Student: What sort of surface does this minibinder cover on its target, a bacterial DUF3224 family protein?

The target is: MKKLISKLTLSLVLFLSFGMTAEAQLAKSGKFSGTFNAAGKALAMHMLGEAPVFILAEIFGGTTNDAGSGIFHMGSFKCTFANEVVQMPKTVGNGYCTVRDADGDLFTMRASEKGSLVGSAVGATTFVHGTGKYKGITGSGWYKGTPLPEIQPGTFQITATMGGTYKLP

The starting binder is: MDLRKLSREERAELLAEVKSYEPLSYQPLFVYAALAALFEAIEAGDGSNDPEEGGFDDETIDEIASALEQVLRQFRR

Here is the predicted structure of the unmutated complex.
């Protein structure tokens, strides 16, 4: 019993030690660049006749950082987003996206977007909230999103490049 | 596809085809709405749309055509 507990304890300590030494991945400030891929669905759509003019959506996806580590890398996200068709097919939109990282810490960006109902969109983002290691986060970013083929009826899919800067207290 | 060169009959047939795909996907719904708006503008004589007044400039028409081609590739037999 004492010998078995010692072996289990040693293995656990080595695992935890190696994991903890990898925490130096998040600098207090820096540039980031990466990609997100997402799927979403409309929660509500307001029509003028047969033309949609306002779309409220939920969007879920994943993010990567081009550096292979750091902010956004291996993140999961959810957005709530509203788009208005201001001149068919041109849209404007805004929303909030929360990212959860591999440690379970959260950060939230507000986004403002210009785009097309049938094409690409570009957005500007700002950090507005964070938990854990992201508490007090500030900064801004950009993205360019492009629609992907629909994988399932009633959904839409997006790939995007993104970049920006952040600062932690 | 050159959307400005379609006859009235070709436009009507294309809209009906794209409409038939709407129950299957958001992309046909959005493409239908954009095509319908474009064809309405062409019918009204707005083919030389001013891009700054929210008309259909060449870039927007190309975007609609590209999205239409994707819908046709996906749904035509």
């Amino acid at each position: 019993m004492k010998k078995l507990i010692s072996k289990l304890t040693l293995s656990l300590v080595l695992f935890l030690s190696f994991g903890m030494t990898a925490e130096a991945q998040l600098a207090k400030s820096g540039k980031f660049s990466g990609t997100f891929n997402a799927a979403g669905k409309a929660l509500a759509m307001h029509m003028l006749g047969e033309a949609p003019v306002f779309i409220l959506a939920e969007i879920f996806g994943g993010t990567t950082n081009d550096a292979g580590s750091g902010i956004f890398h291996m993140g999961s996200f959810k957005c709530t987003f509203a788009n208005e068709v201001v001149q068919m097919p041109k849209t404007v939109g805004n929303g909030y996206c929360t990212v959860r990282d591999a440690d379970g810490d959260l950060f939230t960006m507000r986004a403002s977007e210009k785009g097309s109902l049938v094409g690409s969109a570009v957005g500007a983002t700002t950090f507005v909230h964070g938990t854990g290691k992201y508490k007090g986060i500030t900064g801004s970013g950009w993205y360019k999103g492009t629609p992907l083929p629909e994988i399932q009826p009633g959904t839409f899919q997006i790939t995007a490049t993104m970049g920006g800067t952040y600062k932690l207290p | 596809m050159d959307l400005r060169k379609l006859s009235r009959e070709e436009r009507a047939e294309l809209l009906a085809e794209v409409k038939s795909y709407e129950p299957l996907s958001y992309q046909p719904l959005f493409v239908y709405a954009a095509l319908a708006a474009l064809f309405e503008a062409i019918e009204a004589g707005d083919g030389s749309n001013d891009p700054e007044e929210g008309g259909f400039d060449d870039e927007t028409i190309d975007e609609i055509a590209s999205a239409l081609e994707q819908v046709l590739r996906q749904f035509r037999r």

Tutor: It covers strands and adjoining loops, where the target's hydrophobic M45, P52, I55, M88, P89, L117 and V118 are accompanied by the acidic E50 and E150. The binder meets them mainly through its second and fourth helices. All structures and binding changes here are computed predictions, not laboratory measurements.

Student: Each step edits the working design, the best so far. Does E22R/G54D do anything to binding at all?

Tutor: Yes, it is predicted to strengthen it. In the binder's first helix, E22 has no lasting contact, whereas R22 lies against target E50 and forms a salt bridge. Binder position 54 hydrogen-bonds to target Q87 through its backbone with either residue. The new charge pair is the likelier cause, though the edits aren't separated. Both enter the working design.

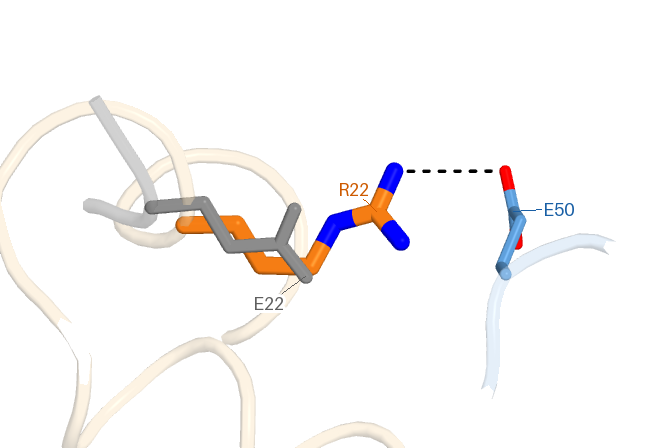
E22R is shown beside target E50, with the old side chain gray, the new one orange and the target blue. These views use one predicted model apiece and draw its polar contacts as dashes; some don't hold up in repeat predictions, and the text doesn't count them.

Student: Tighter or looser binding after S25V/Y32T?

Tutor: Much looser, by prediction, so both are dropped. Binder S25, in a loop, hydrogen-bonds to target E150, and Y32, in the second helix, to target E50. Valine has no hydroxyl, and threonine's has far less reach than tyrosine's. Both bonds may be lost, but the variant can't be placed reliably on the target.

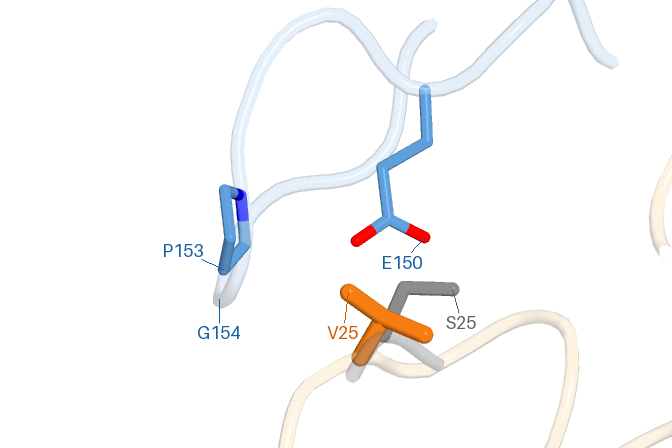
S25V is shown with target E150, P153 and G154.

Student: What is the expected outcome of A33V/D54G relative to the working design?

Tutor: Likely impaired, and neither edit is kept. In the second helix, A33 rests against target A51 and M88, and valine adds P52. Yet binder R22 and Y32 stop nestling against target E50, and binder L29 leaves target M45. G54 only grazes target Q87. Since glycine merely restores the starting residue, I suspect the bulkier valine wedges its neighbors away.

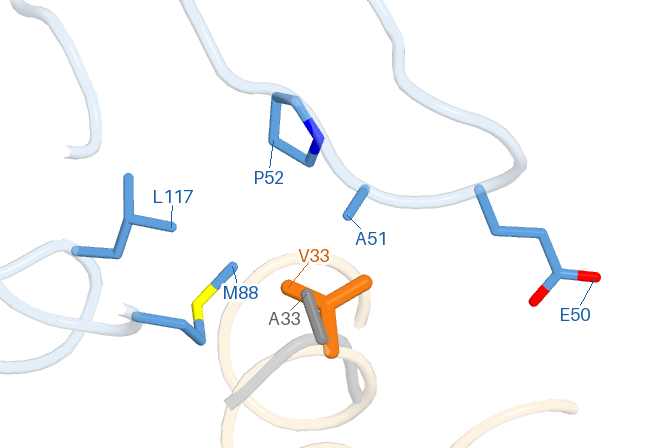
A33V appears among target E50, A51, P52, M88 and L117.

Student: Does K19R/Q74R leave affinity intact?

Tutor: Predicted affinity actually increases. R19, in the first helix, retains lysine's salt bridge to target E50. In the fourth helix, Q74 has no stable partner, while R74 reaches target E150 and forms a salt bridge. Pairing this second acidic site with a positive charge plausibly explains the gain, although R19 may contribute. Both carry forward.

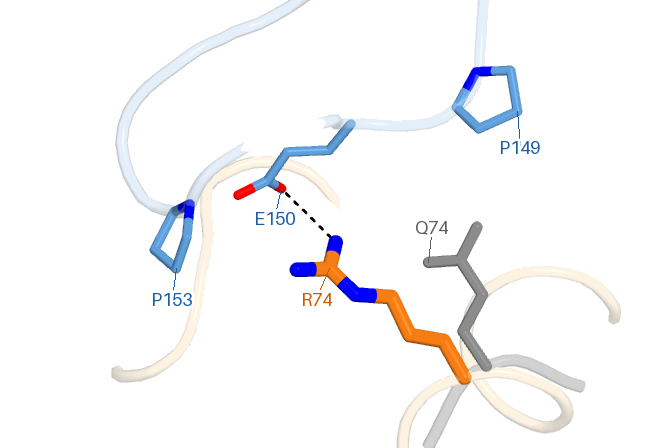
Q74R is shown near target P149, E150 and P153.

Student: Is binding preserved in the F30E/A37V variant?

Tutor: No, it's predicted to fall sharply, so the working design stands. Both positions are in the second helix. F30 fills a hydrophobic patch of target M45, P52, I55 and L117, of which glutamate retains only L117. Position 37 touches target M88 either way. Putting a charge where the ring was buried is probably the main cost.

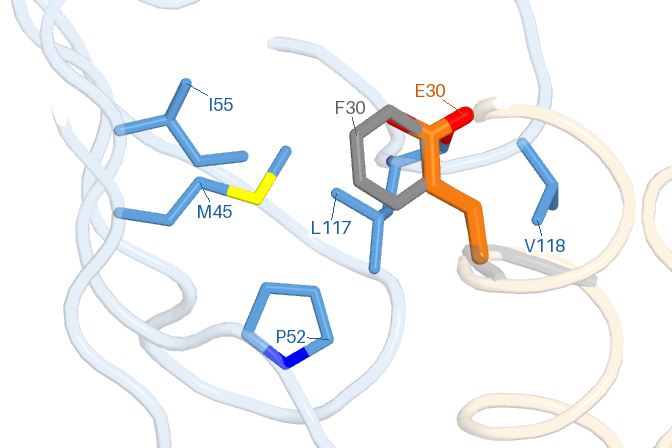
F30E faces target M45, P52, I55, L117 and V118.

Student: Does R8P/P28A/L29M do anything to binding?

Tutor: Yes, it greatly weakens modelled binding, and the set is discarded. Of the original residues, only L29 in the second helix holds a contact, with target M45. Flexible methionine might fit less well there, or proline might disturb the first helix. With no dependable bound structure, the cause stays open.

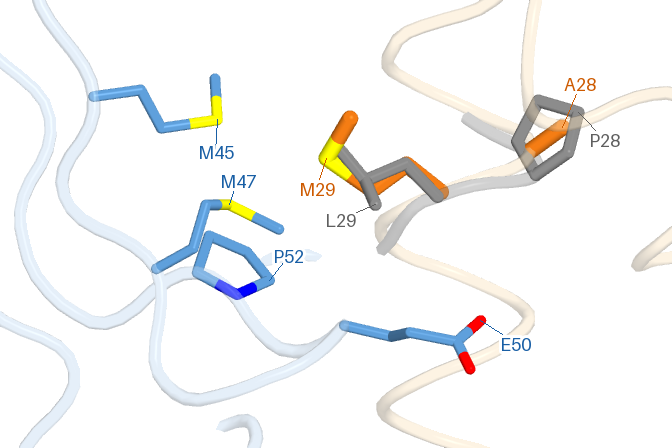
L29M and P28A are shown with target M45, M47, E50 and P52.

Student: Tighter or looser after D57Q/R74Y?

Tutor: Far looser in the prediction, so D57 and R74 stay. Binder loop position 57 has no regular contact before or after. Tyrosine at 74 gives up the salt bridge to target E150 and merely brushes P153. That suggests this site wants positive charge more than bulk, though an indirect effect of D57Q can't be excluded.

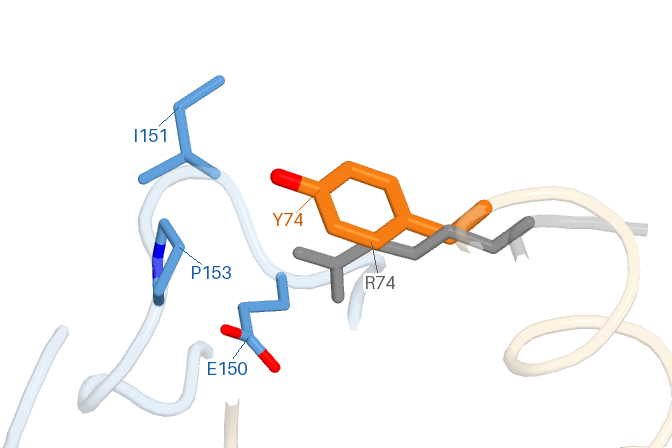
R74Y is shown beside target E150, I151 and P153.

Student: How should P28A/D54G compare with the working design?

Tutor: Binding is likely improved, and both edits are adopted. Position 28, in the second helix, stays off the target. D54 by now has no persistent contact, and G54 only skims target Q87. Elsewhere, binder P51 gains a backbone hydrogen bond to Q87, while binder S25 loses its bond to target E150. A backbone adjustment may be responsible. D54G also accompanies the loss with A33V, so it evidently doesn't decide the outcome alone.

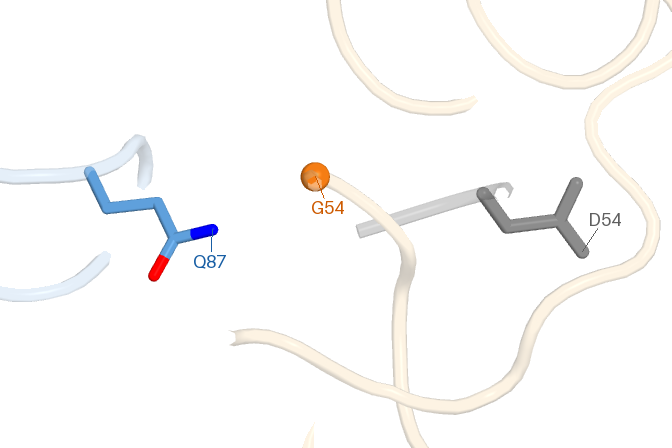
D54G is shown near target Q87, with the old binder laid onto the new pose.

Student: Does F30I/G55S leave affinity intact?

Tutor: No, computed affinity drops steeply, and both are rejected. Isoleucine is hydrophobic but lacks the broad ring with which F30 spans its patch. Binder G55, in a loop just touching target Q87, may need a backbone shape that serine resists. Either explanation is an inference, since no trustworthy placement emerges.

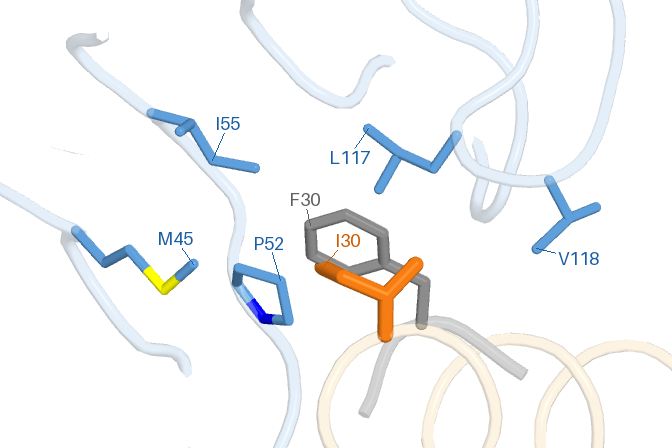
F30I appears with target M45, P52, I55, L117 and V118.

Student: Is binding preserved with A34V/P51S?

Tutor: No, it's expected to be reduced, so neither stays. In the second helix, A34 touches target M88, and valine adds P89, L117 and V118. Binder Q27 and F56 also gain contacts, with target E150 and P89 respectively. However, binder A33 loses M88, and S51, in the third helix, lacks proline's backbone bond to target Q87. Extra contacts needn't mean a better fit, and valine may be crowding a closely seated helix.

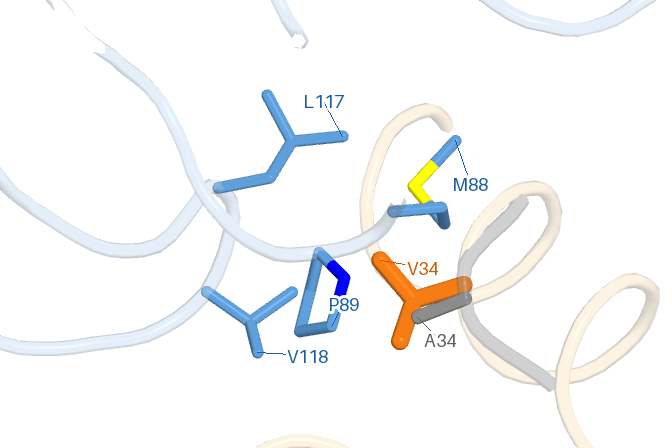
A34V is shown among target M88, P89, L117 and V118.

Student: Does P23G/D46N do anything to binding at all?

Tutor: Not really, it's predicted to be neutral. Binder position 23, in the first helix, and 46, in a loop, have no sustained target contact in either form. The working design is unchanged.

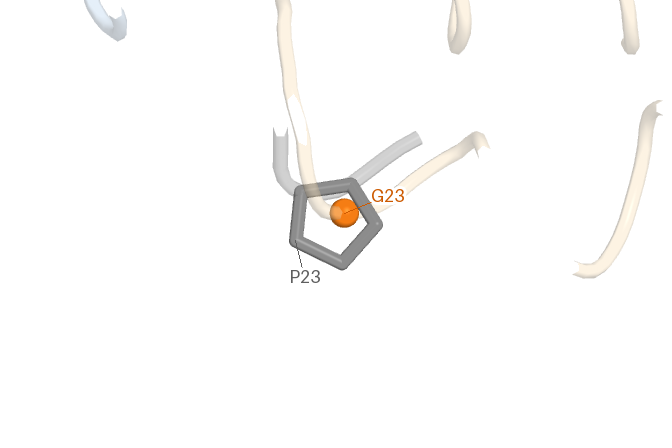
P23G is shown with no target residue close enough to draw.

Student: Tighter or looser after L6M/P23G?

Tutor: Neither, really, as modelled. L6M exchanges hydrophobic side chains in a binder loop that doesn't engage the target, and G23 again finds no partner. Neither is taken up at this step.

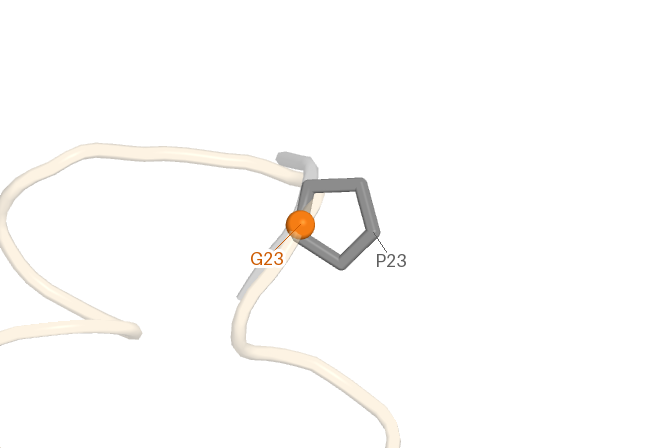
P23G appears alone, as no target residue lies within drawing range.

Student: What is the expected outcome of L29V/F30V/A34S?

Tutor: Likely impaired, so these second-helix edits are set aside. The shorter V29 hardly reaches target M45. V30 touches target L117 and V118 but gives up M45, P52 and I55, and polar S34 only skims target M88, P89 and V118. Binder Y26 also loses target A42. Hydrogen bonds gained from binder S25 and Q27 to target E150 apparently can't repay the thinner hydrophobic contact.

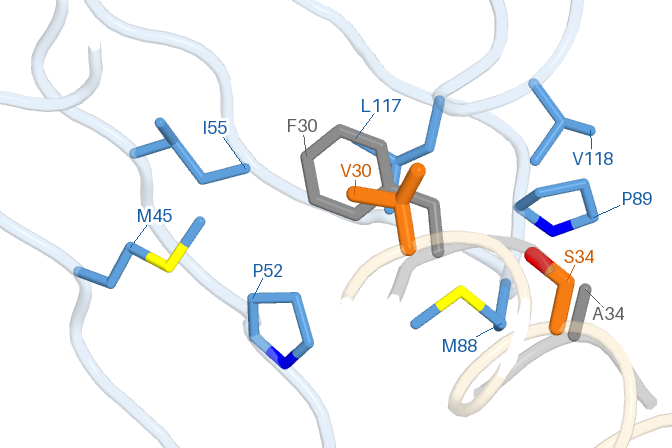
F30V and A34S are shown with target M45, P52, I55, M88, P89, L117 and V118.

Student: Does E63H/A67F leave affinity intact?

Tutor: No, predicted affinity drops, and the pair is left behind. In the fourth helix, E63 hydrogen-bonds to target S116 and lies along V118 and G119, whereas histidine just grazes V118. F67 meets target V118 and P147, where alanine scarcely reaches V118. Binder S25 and Q27 gain hydrogen bonds to target E150, and Q27 to target L148 too. Losing E63's interactions may outweigh all that, or the new ring may shift the helix.

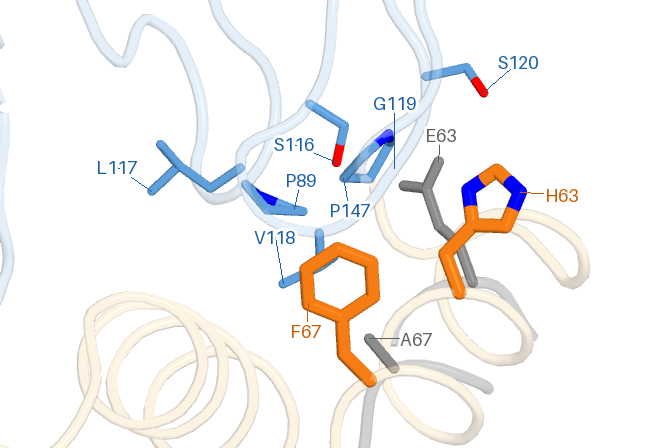
E63H and A67F are shown near target residues including S116, V118, G119 and P147.

Student: Is binding preserved in the R8P/L68A variant?

Tutor: Yes, essentially preserved in the prediction, though the edits aren't retained. Neither position 8 in the first helix nor 68 in the fourth engages the target, and binder S25 regains its bond to target E150. Proline being tolerated here makes it a less likely sole cause of the loss with R8P/P28A/L29M.

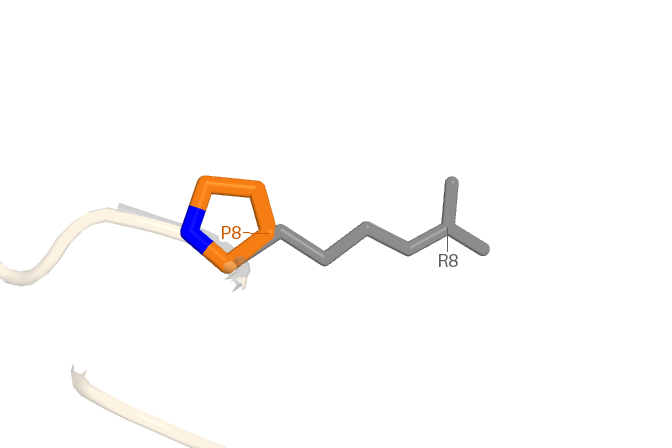
R8P is shown without target residues, none being near enough to draw.

Student: Does P23G/P51L/L68A do anything to binding?

Tutor: Yes, it strengthens computed binding, and all three join the working design. None of the new residues holds a target contact, and L51 gives up proline's backbone bond to target Q87, so the contacts don't explain the gain. P23G and L68A each appear in neutral pairs, which points toward P51L or the combination without settling it.

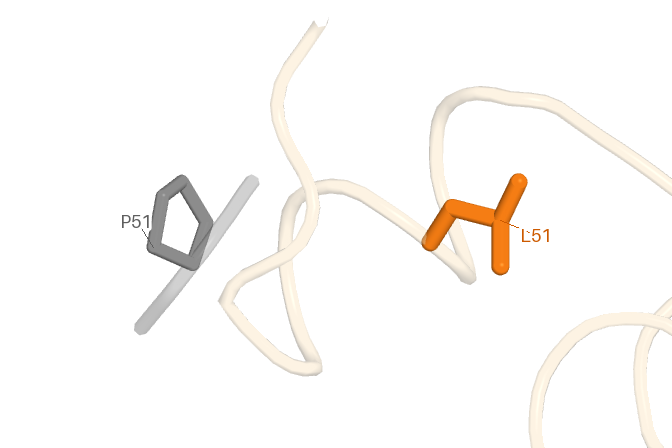
P51L is shown with the old binder laid onto the new pose and no target residue close enough to draw.

Student: Which design is best overall?

Tutor: This one, carrying K19R/E22R/P23G/P28A/P51L/L68A/Q74R, with position 54 back to glycine. It is predicted to bind far better than the start, and its interface is modelled with confidence.

Its sequence is: MDLRKLSREERAELLAEVRSYRGLSYQALFVYAALAALFEAIEAGDGSNDLEEGGFDDETIDEIASAAEQVLRRFRR

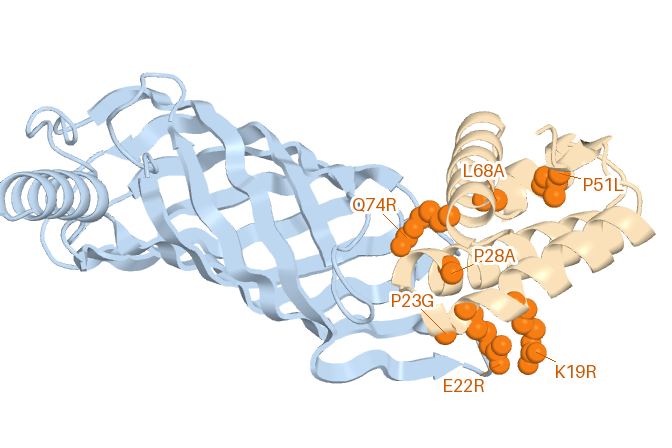
The final complex has the target pale blue, the binder pale orange and the side chains that differ from the start as orange spheres.

Student: So what does this target want from a binder?

Tutor: The predictions favor a hydrophobic center on the binder's second helix. F30 supplies an aromatic ring against target M45, P52, I55, L117 and F156. Binder Y26 covers target A42, M45 and G154 through F156, and binder L29 adds to the contact with M45. Alanines at binder 33, 34 and 37 sit close against target M88.

Around that center, they favor positive charges and hydroxyls facing the acidic sites: binder R19, R22 and Y32 for target E50, and binder R74 and S25 for target E150. The fourth helix also keeps E63 bonded to target S116, with T60 and I64 against target P89, while the backbone of binder G54 meets target Q87.

They argue against a smaller or charged residue at binder 30, valine at 33 or 34, and removing the polar partners at 25, 32, 63 or 74. Because the edits come in groups, each of those preferences remains an inference.